The surface this binder covers is a stretch of strands on a bacterial SbsA Ig-like domain-containing protein, with nonpolar side chains across its middle and charged loops and short helices around the rim. The binder is a 63-residue minibinder with three helices. All structures and shifts in binding described here come from computation, not experiment.

Target sequence: MPQREVGRAVRASSCAADDPVRVLYLDPMDGATGVFRDALVVASLSHALDAASVTAEAFAVEDEEGTVPGRTVLSPDGRCVVWRAERLLAPGTAHRVTVAGLRDVRGRTVAPHRSRFVPCDLTYRDVFD

Starting binder: QSRLEETLERYKAYEELGESFLQILKSQGIDISEEEFWEKFDELFKNKGLTISQAFNAILKSQ

Predicted starting complex, target first:
């Protein structure tokens, strides 16, 4: 198998230690529609995060009713956060992702990031079972 | 050529996030081999055209 390790070295070298800590990638993307009701929200970070900073307040999803209850998981390398709702997302209504107050392992705050998406009426189970 | 550059950046993000997802699955006690994970993840992303998070979600839901 050719070298996946080259890709990792490039990722590590793309953000200098003193660069602002920021979200590099967020899915669903801002403006996404057709998002399944049981979708995950996934963020890639420029720097390794302090696990203690990965709280419900720092990585939040809101809908018309307010904060959607959810849980976060941080990858062992500290650079990927996965958010999962504790209920099915409400279809046809705007959801807003807010990332604010996360900190890297050096104590620096992640630059705030926001996006919006709209779930559809389907779930992964509806499509992939 | 910006379309090509965007495609290459997507694939780079794909590989990086895939590594993180595999780490998450293992940290959650899910017993999937690296080979099995990448086979499924590649199929979903490259062949079925799912987004990176959709492909991961489909794998997670199948466990």
């Amino acid at each position: 198998m050719p070298q996946r390790e080259v890709g990792r070295a490039v990722r590590a070298s793309s953000c200098a230690a003193d660069d602002p800590v920021r979200v590099l990638y967020l899915d669903p993307m801002d403006g996404a529609t057709g998002v399944f009701r049981d979708a995950l929200v996934v963020a890639s970070l420029s720097h390794a995060l302090d696990a203690a900073s990965v709280t419900a307040e720092a990585f939040a999803v809101e809908d018309e009713e307010g904060t959607v209850p959810g849980r976060t998981v941080l990858s062992p390398d500290g650079r990927c956060v996965v958010w999962r709702a504790e209920r099915l997302l409400a279809p046809g209504t705007a959801h807003r992702v807010t990332v604010a107050g996360l900190r890297d392992v050096r104590g620096r705050t992640v630059a705030p990031h926001r996006s919006r998406f709209v779930p559809c009426d389907l779930t992964y189970r509806d499509v992939f079972d | 050529q910006s379309r090509l550059e965007e495609t290459l950046e997507r694939y780079k993000a794909y590989e990086e996030l895939g590594e993180s997802f595999l780490q998450i699955l293992k940290s959650q006690g899910i017993d999937i081999s690296e080979e099995e994970f990448w086979e499924k993840f590649d199929e979903l992303f490259k062949n079925k055209g799912l987004t990176i998070s959709q492909a991961f979600n489909a794998i997670l839901k199948s466990q």

At the start, the binder's first helix lays L17, S20, F21 and I24 across a patch that includes the target's V42, V73 and C80. Its third helix runs past the target's D27, D38, L40 and Y124. Each round alters the working design, the best so far, and is compared with it.

What does S20T, in the binder's first helix, do in the opening round?

The design ranks far lower. Serine sits against the target's C80, whereas with threonine the binder cannot be placed reliably. The extra methyl group may not fit there, so serine stays.

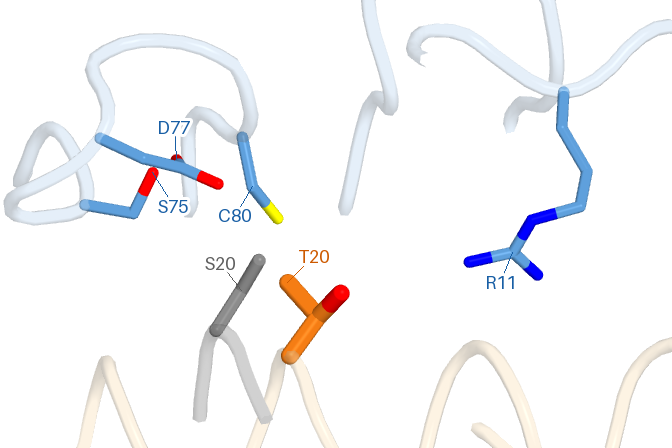
S20T near the target's S75, D77 and C80, with the old side chain in gray, the new one in orange and target residues in blue. In every panel, a dashed line is a polar contact in that particular model; a bond that most other predictions lack is treated as absent in the text.

How does N57Y fare in the third helix?

It ranks higher and enters the working design. Asparagine hydrogen-bonds to the backbone of the target's D38 and touches L40. Tyrosine also hydrogen-bonds to D38 and rests against D38, L40 and Y124, so its ring probably adds buried surface while keeping a polar anchor. Elsewhere, the binder's E15 gains a salt bridge to the target's R8.

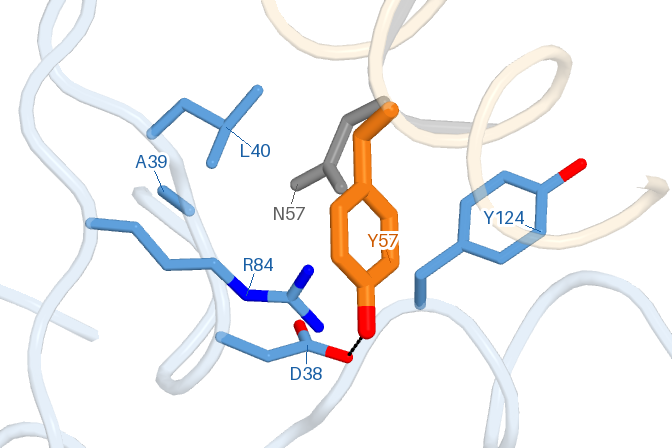
N57Y with the target's D38, L40, R84 and Y124.

And A58L, one position along?

This change is computed to be unfavorable and is dropped. Alanine touches the target's Y124, and leucine reaches both Y124 and F128. Added contact need not mean a better fit, and the larger side chain may crowd these rings.

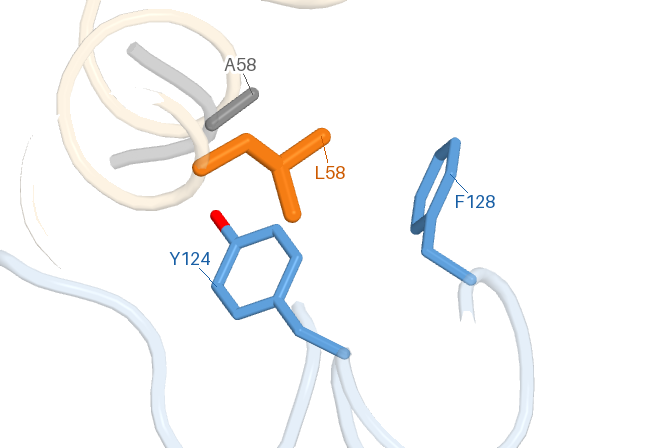
A58L beside the target's Y124 and F128.

What comes of E9W, early in the first helix?

The design ranks worse, so E9 remains. Glutamate only grazes the target's L24 and Y25. Tryptophan settles against Y25, but the binder's R10 loses that same ring and its E15 loses the salt bridge to R8. The bulky newcomer seems to cost more than it brings.

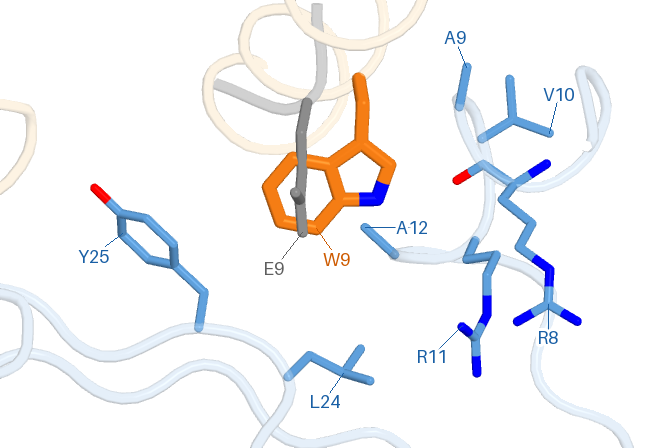
E9W near the target's R8, L24 and Y25, with the old binder overlaid on the new pose.

What if E9D is combined with W38F in the second helix?

The pair ranks far lower and is set aside. The binder's E9 brushes the target's L24 and Y25, and its W38 brushes R8, while neither smaller replacement keeps a lasting contact. The binder's E15 salt bridge and a hydrogen bond from its Q23 to the target's D77 also disappear. The blame cannot be divided between the changes.

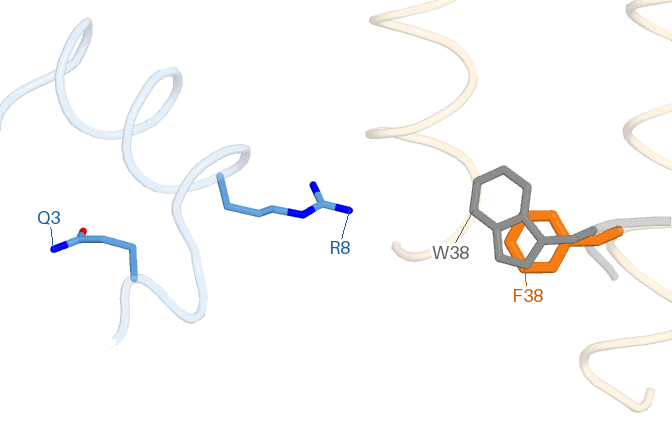
W38F near the target's Q3 and R8.

Where does K61Y, near the binder's C-terminus, leave the design?

It ranks better, and Y61 is carried forward. Lysine holds a positive charge close to the target's R84. Tyrosine instead lies against R125 and D129 and hydrogen-bonds to D129. Relief from repulsion and the new contacts plausibly both help, although the binder's F56 loses touch with the target's V82.

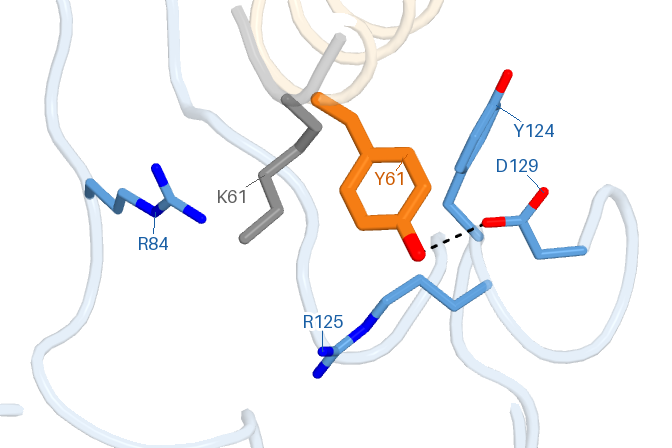
K61Y among the target's R84, Y124, R125 and D129.

What is the effect of reversing a first-helix charge with R10E?

The ranking is essentially unchanged, and the working design stays as it is. In that design arginine now has no persistent partner. Glutamate touches and hydrogen-bonds to the target's Y25, but comes near the negative D27, and the binder's I52 loses its backbone hydrogen bond to D27. These effects may cancel.

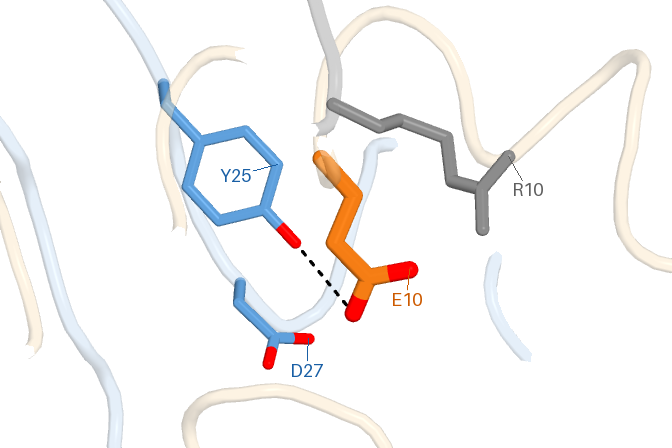
R10E with the target's Y25 and D27.

How about R10E together with Q28E, later in the same helix?

This combination ranks lower and is not kept. The binder's E10 touches the target's Y25 without the hydrogen bond, and position 28 skims V73 with either side chain. Since R10E alone is neutral, Q28E or the pairing is implicated, though the contacts offer little explanation.

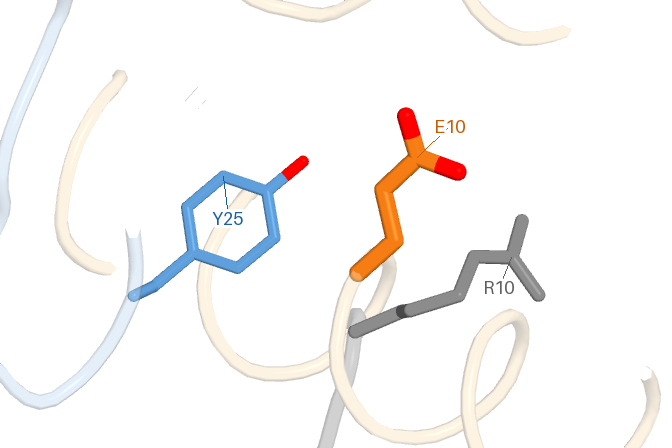
R10E beside the target's Y25.

And R10E paired with E6R, in the loop before that helix?

Together they are computed to be favorable, and both join the working design. The binder's E10 again touches and hydrogen-bonds to the target's Y25, and its E16 gains a backbone hydrogen bond with R11. Position 6 has no stable target contact before or after. Given the neutral result for R10E alone, E6R seems to matter, at least in this pairing, perhaps by balancing charge within the binder.

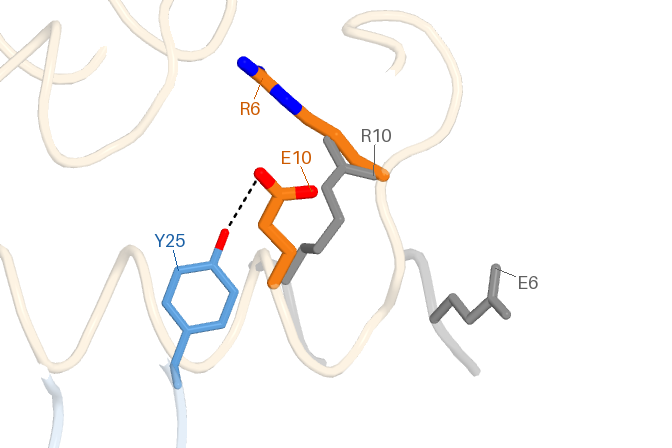
E6R and R10E, with the target's Y25.

What happens with S20K plus E34L in the second helix?

The design ranks far worse, and no dependable binding arrangement emerges. In the working design, S20 hydrogen-bonds to the target's D77 and touches C80, while E34 has no regular partner. Both changes are discarded. The earlier threonine result makes crowding at position 20 the likelier cause, but this round does not isolate it.

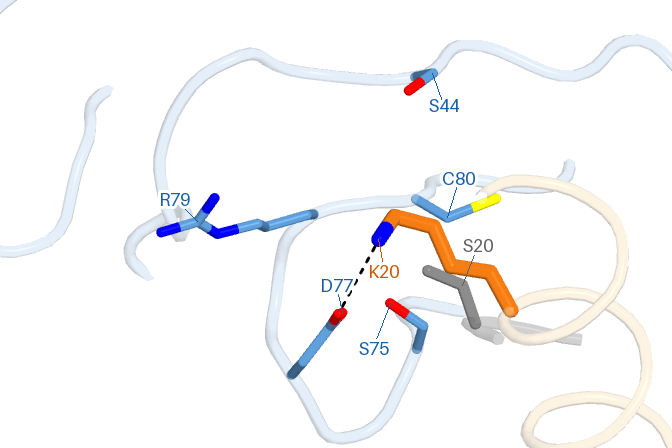
S20K near the target's S44, S75, D77 and C80.

How does L17I in the first helix perform alongside A58L?

The two are computed to be strongly unfavorable, and neither is kept. The binder's L17 contacts the target's V42, S44 and C80, whereas isoleucine meets Y25 and S44. L58 again reaches F128, and the binder's D42 loses a salt bridge to the target's R4. A58L has already ranked lower alone, but isoleucine's different branching may add a poorer fit.

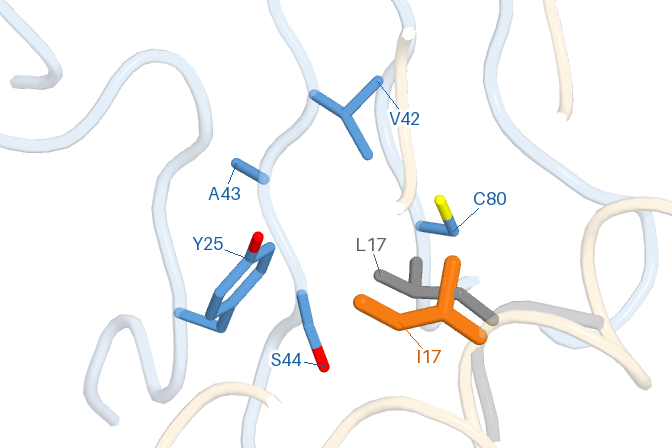
L17I with the target's Y25, V42, S44 and C80.

What about F21L, also in the first helix, with A58L?

This version ranks lower and is left behind. Phenylalanine spans the target's V42 and C80, but leucine reaches only C80. L58 touches Y124 and F128, while the binder's Y61 loses its contact with R125 and its hydrogen bond to D129. The outcome resembles that of A58L alone, so F21L need not be responsible.

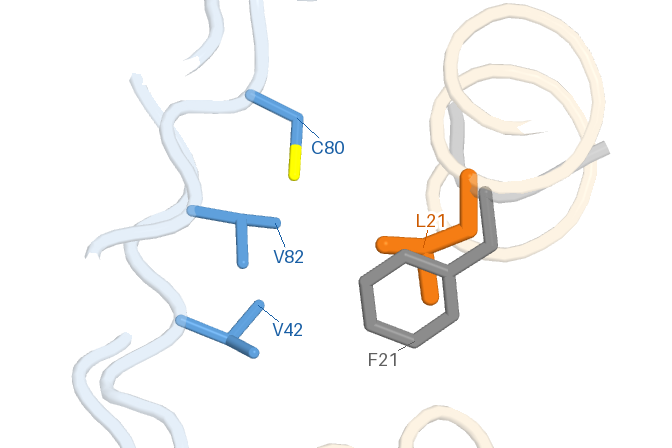
F21L beside the target's V42, C80 and V82.

What follows when the neighbors Y57A and A58L arrive together?

The design ranks far lower, so Y57 and A58 stay. Alanine at 57 still touches the target's L40 and Y124 but gives up D38, including the hydrogen bond. L58 adds F128, and the binder's Y61 turns from R125 toward D38 and R84. Losing the tyrosine probably compounds the cost of leucine, in line with the earlier gain from N57Y.

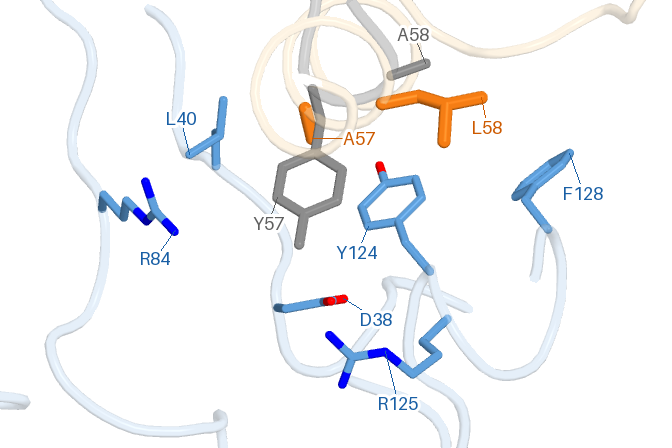
Y57A and A58L with the target's D38, L40, Y124 and F128.

How does F21L do by itself?

It ranks about level with the working design, which keeps F21. Leucine again holds the target's C80 and lets go of V42. The binder's F56 regains V82, while its E15 loses the R8 salt bridge. A smaller nonpolar residue appears tolerable here, which points to A58L as the main burden in their pairing.

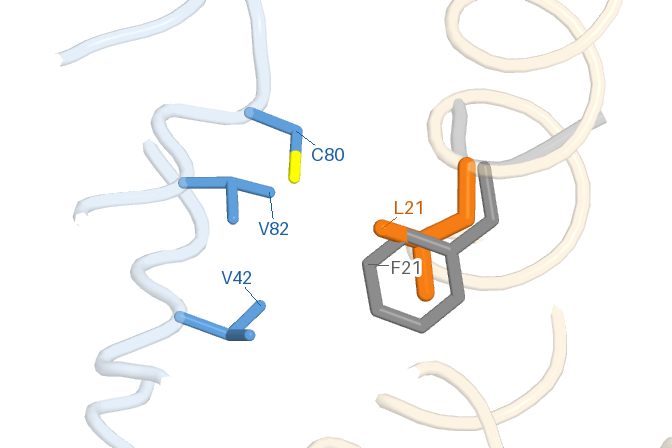
F21L with the target's V42, C80 and V82.

And Q28E by itself?

The ranking hardly moves, and Q28 is retained. Both side chains make only glancing contact with the target's V73, though the binder's E15 salt bridge is lost. The earlier drop with R10E may therefore depend on context, since the working design now also carries R6.

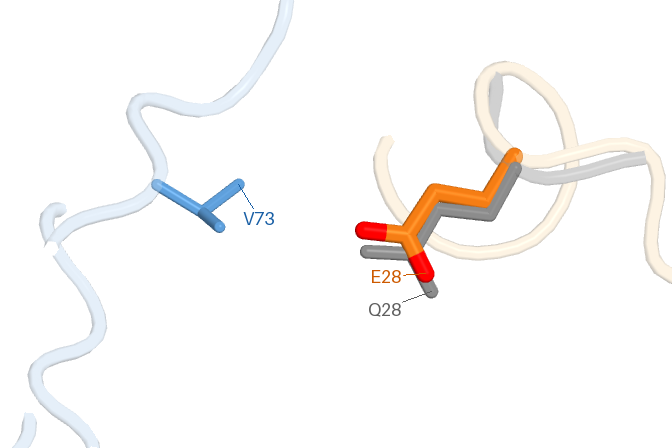
Q28E near the target's V73.

What results from E10V with L50I, in the loop before the third helix?

The pair ranks worse and is not adopted. Valine touches the target's Y25 but cannot make glutamate's hydrogen bond, while leucine and isoleucine both meet F128. The binder's E16 and I52 also lose backbone hydrogen bonds with the target's R11 and D27, respectively. Lost polar contacts could explain the decline, but neither change is tested alone.

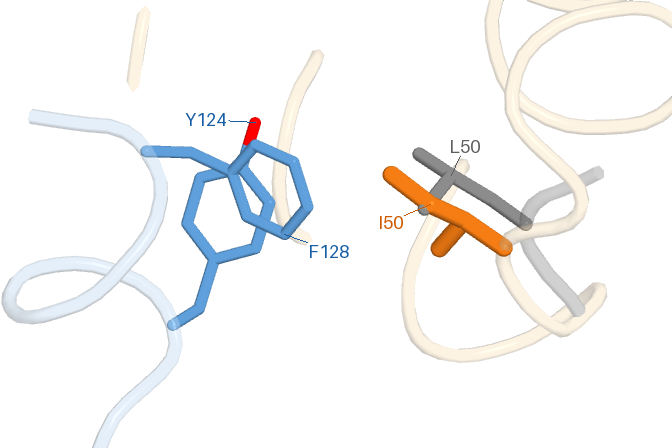
L50I beside the target's Y124 and F128.

How does the binder respond to S20L?

It ranks far lower, and serine is kept. Leucine trades serine's D77 hydrogen bond and C80 contact for the target's V73, S75 and V82, and the whole binder shifts. Its L17 leaves S44, its F21 leaves V42, and its E16 ends up near the like-charged D77. As with threonine and lysine, the site appears too tight for a larger residue.

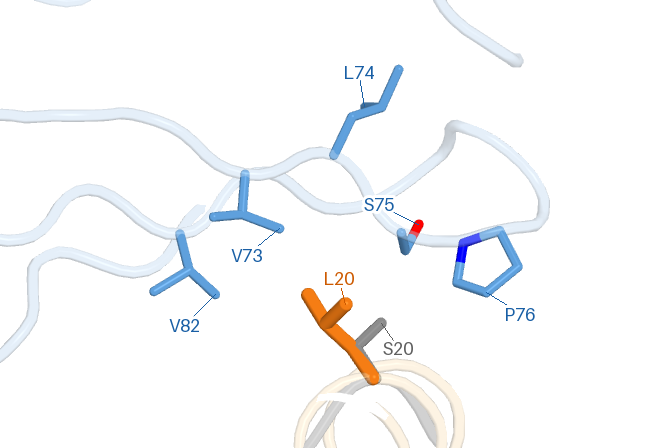
S20L with the target's V73, S75 and V82, the old binder superimposed on the new pose.

What does L17N do in the first helix?

It is computed to be highly unfavorable, so L17 stays. Asparagine hydrogen-bonds to the target's S44 but abandons leucine's snug contact with V42, S44 and C80. The binder's E15 and E16 also lose the target's R8 and R11. A polar bond seems a poor substitute for covering this largely nonpolar patch.

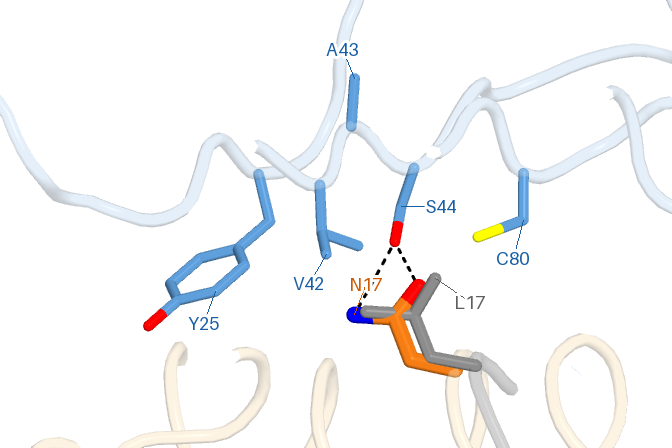
L17N among the target's Y25, V42, S44 and C80.

The best design overall carries E6R, R10E, N57Y and K61Y. It ranks far higher than the starting binder, and its interface is predicted with confidence.

Final binder: QSRLERTLEEYKAYEELGESFLQILKSQGIDISEEEFWEKFDELFKNKGLTISQAFYAILYSQ

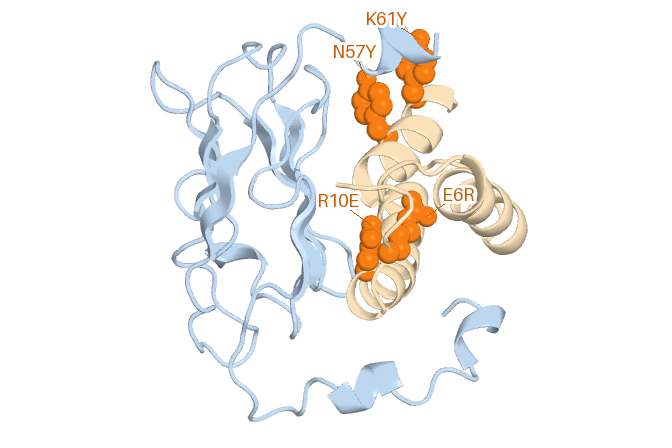
The final complex, with the target in pale blue, the binder in pale orange and side chains that differ from the start as orange spheres.

What, then, does this target want from a binder?

On the first helix, the predictions favor leucine at 17 over the target's V42, S44 and C80, a small serine at 20 beside D77 and C80, and a nonpolar residue at 21, either phenylalanine or leucine. Glutamate at 10 can hydrogen-bond to the target's Y25, but is favored only when joined by arginine at 6.

On the third helix, they favor tyrosines at 57 and 61, combining ring contact with hydrogen bonds to the target's D38 and D129, and a small alanine at 58 against Y124. The binder's I24 and S53 also sit in the modelled interface, against the target's V73 and D27 respectively, but are never varied.

The predictions argue against a larger residue at 20, asparagine at 17, leucine at 58, tryptophan at 9 and lysine at 61 near the target's R84. Extra bulk is favored at 57 and 61, where the new side chain also finds a polar partner.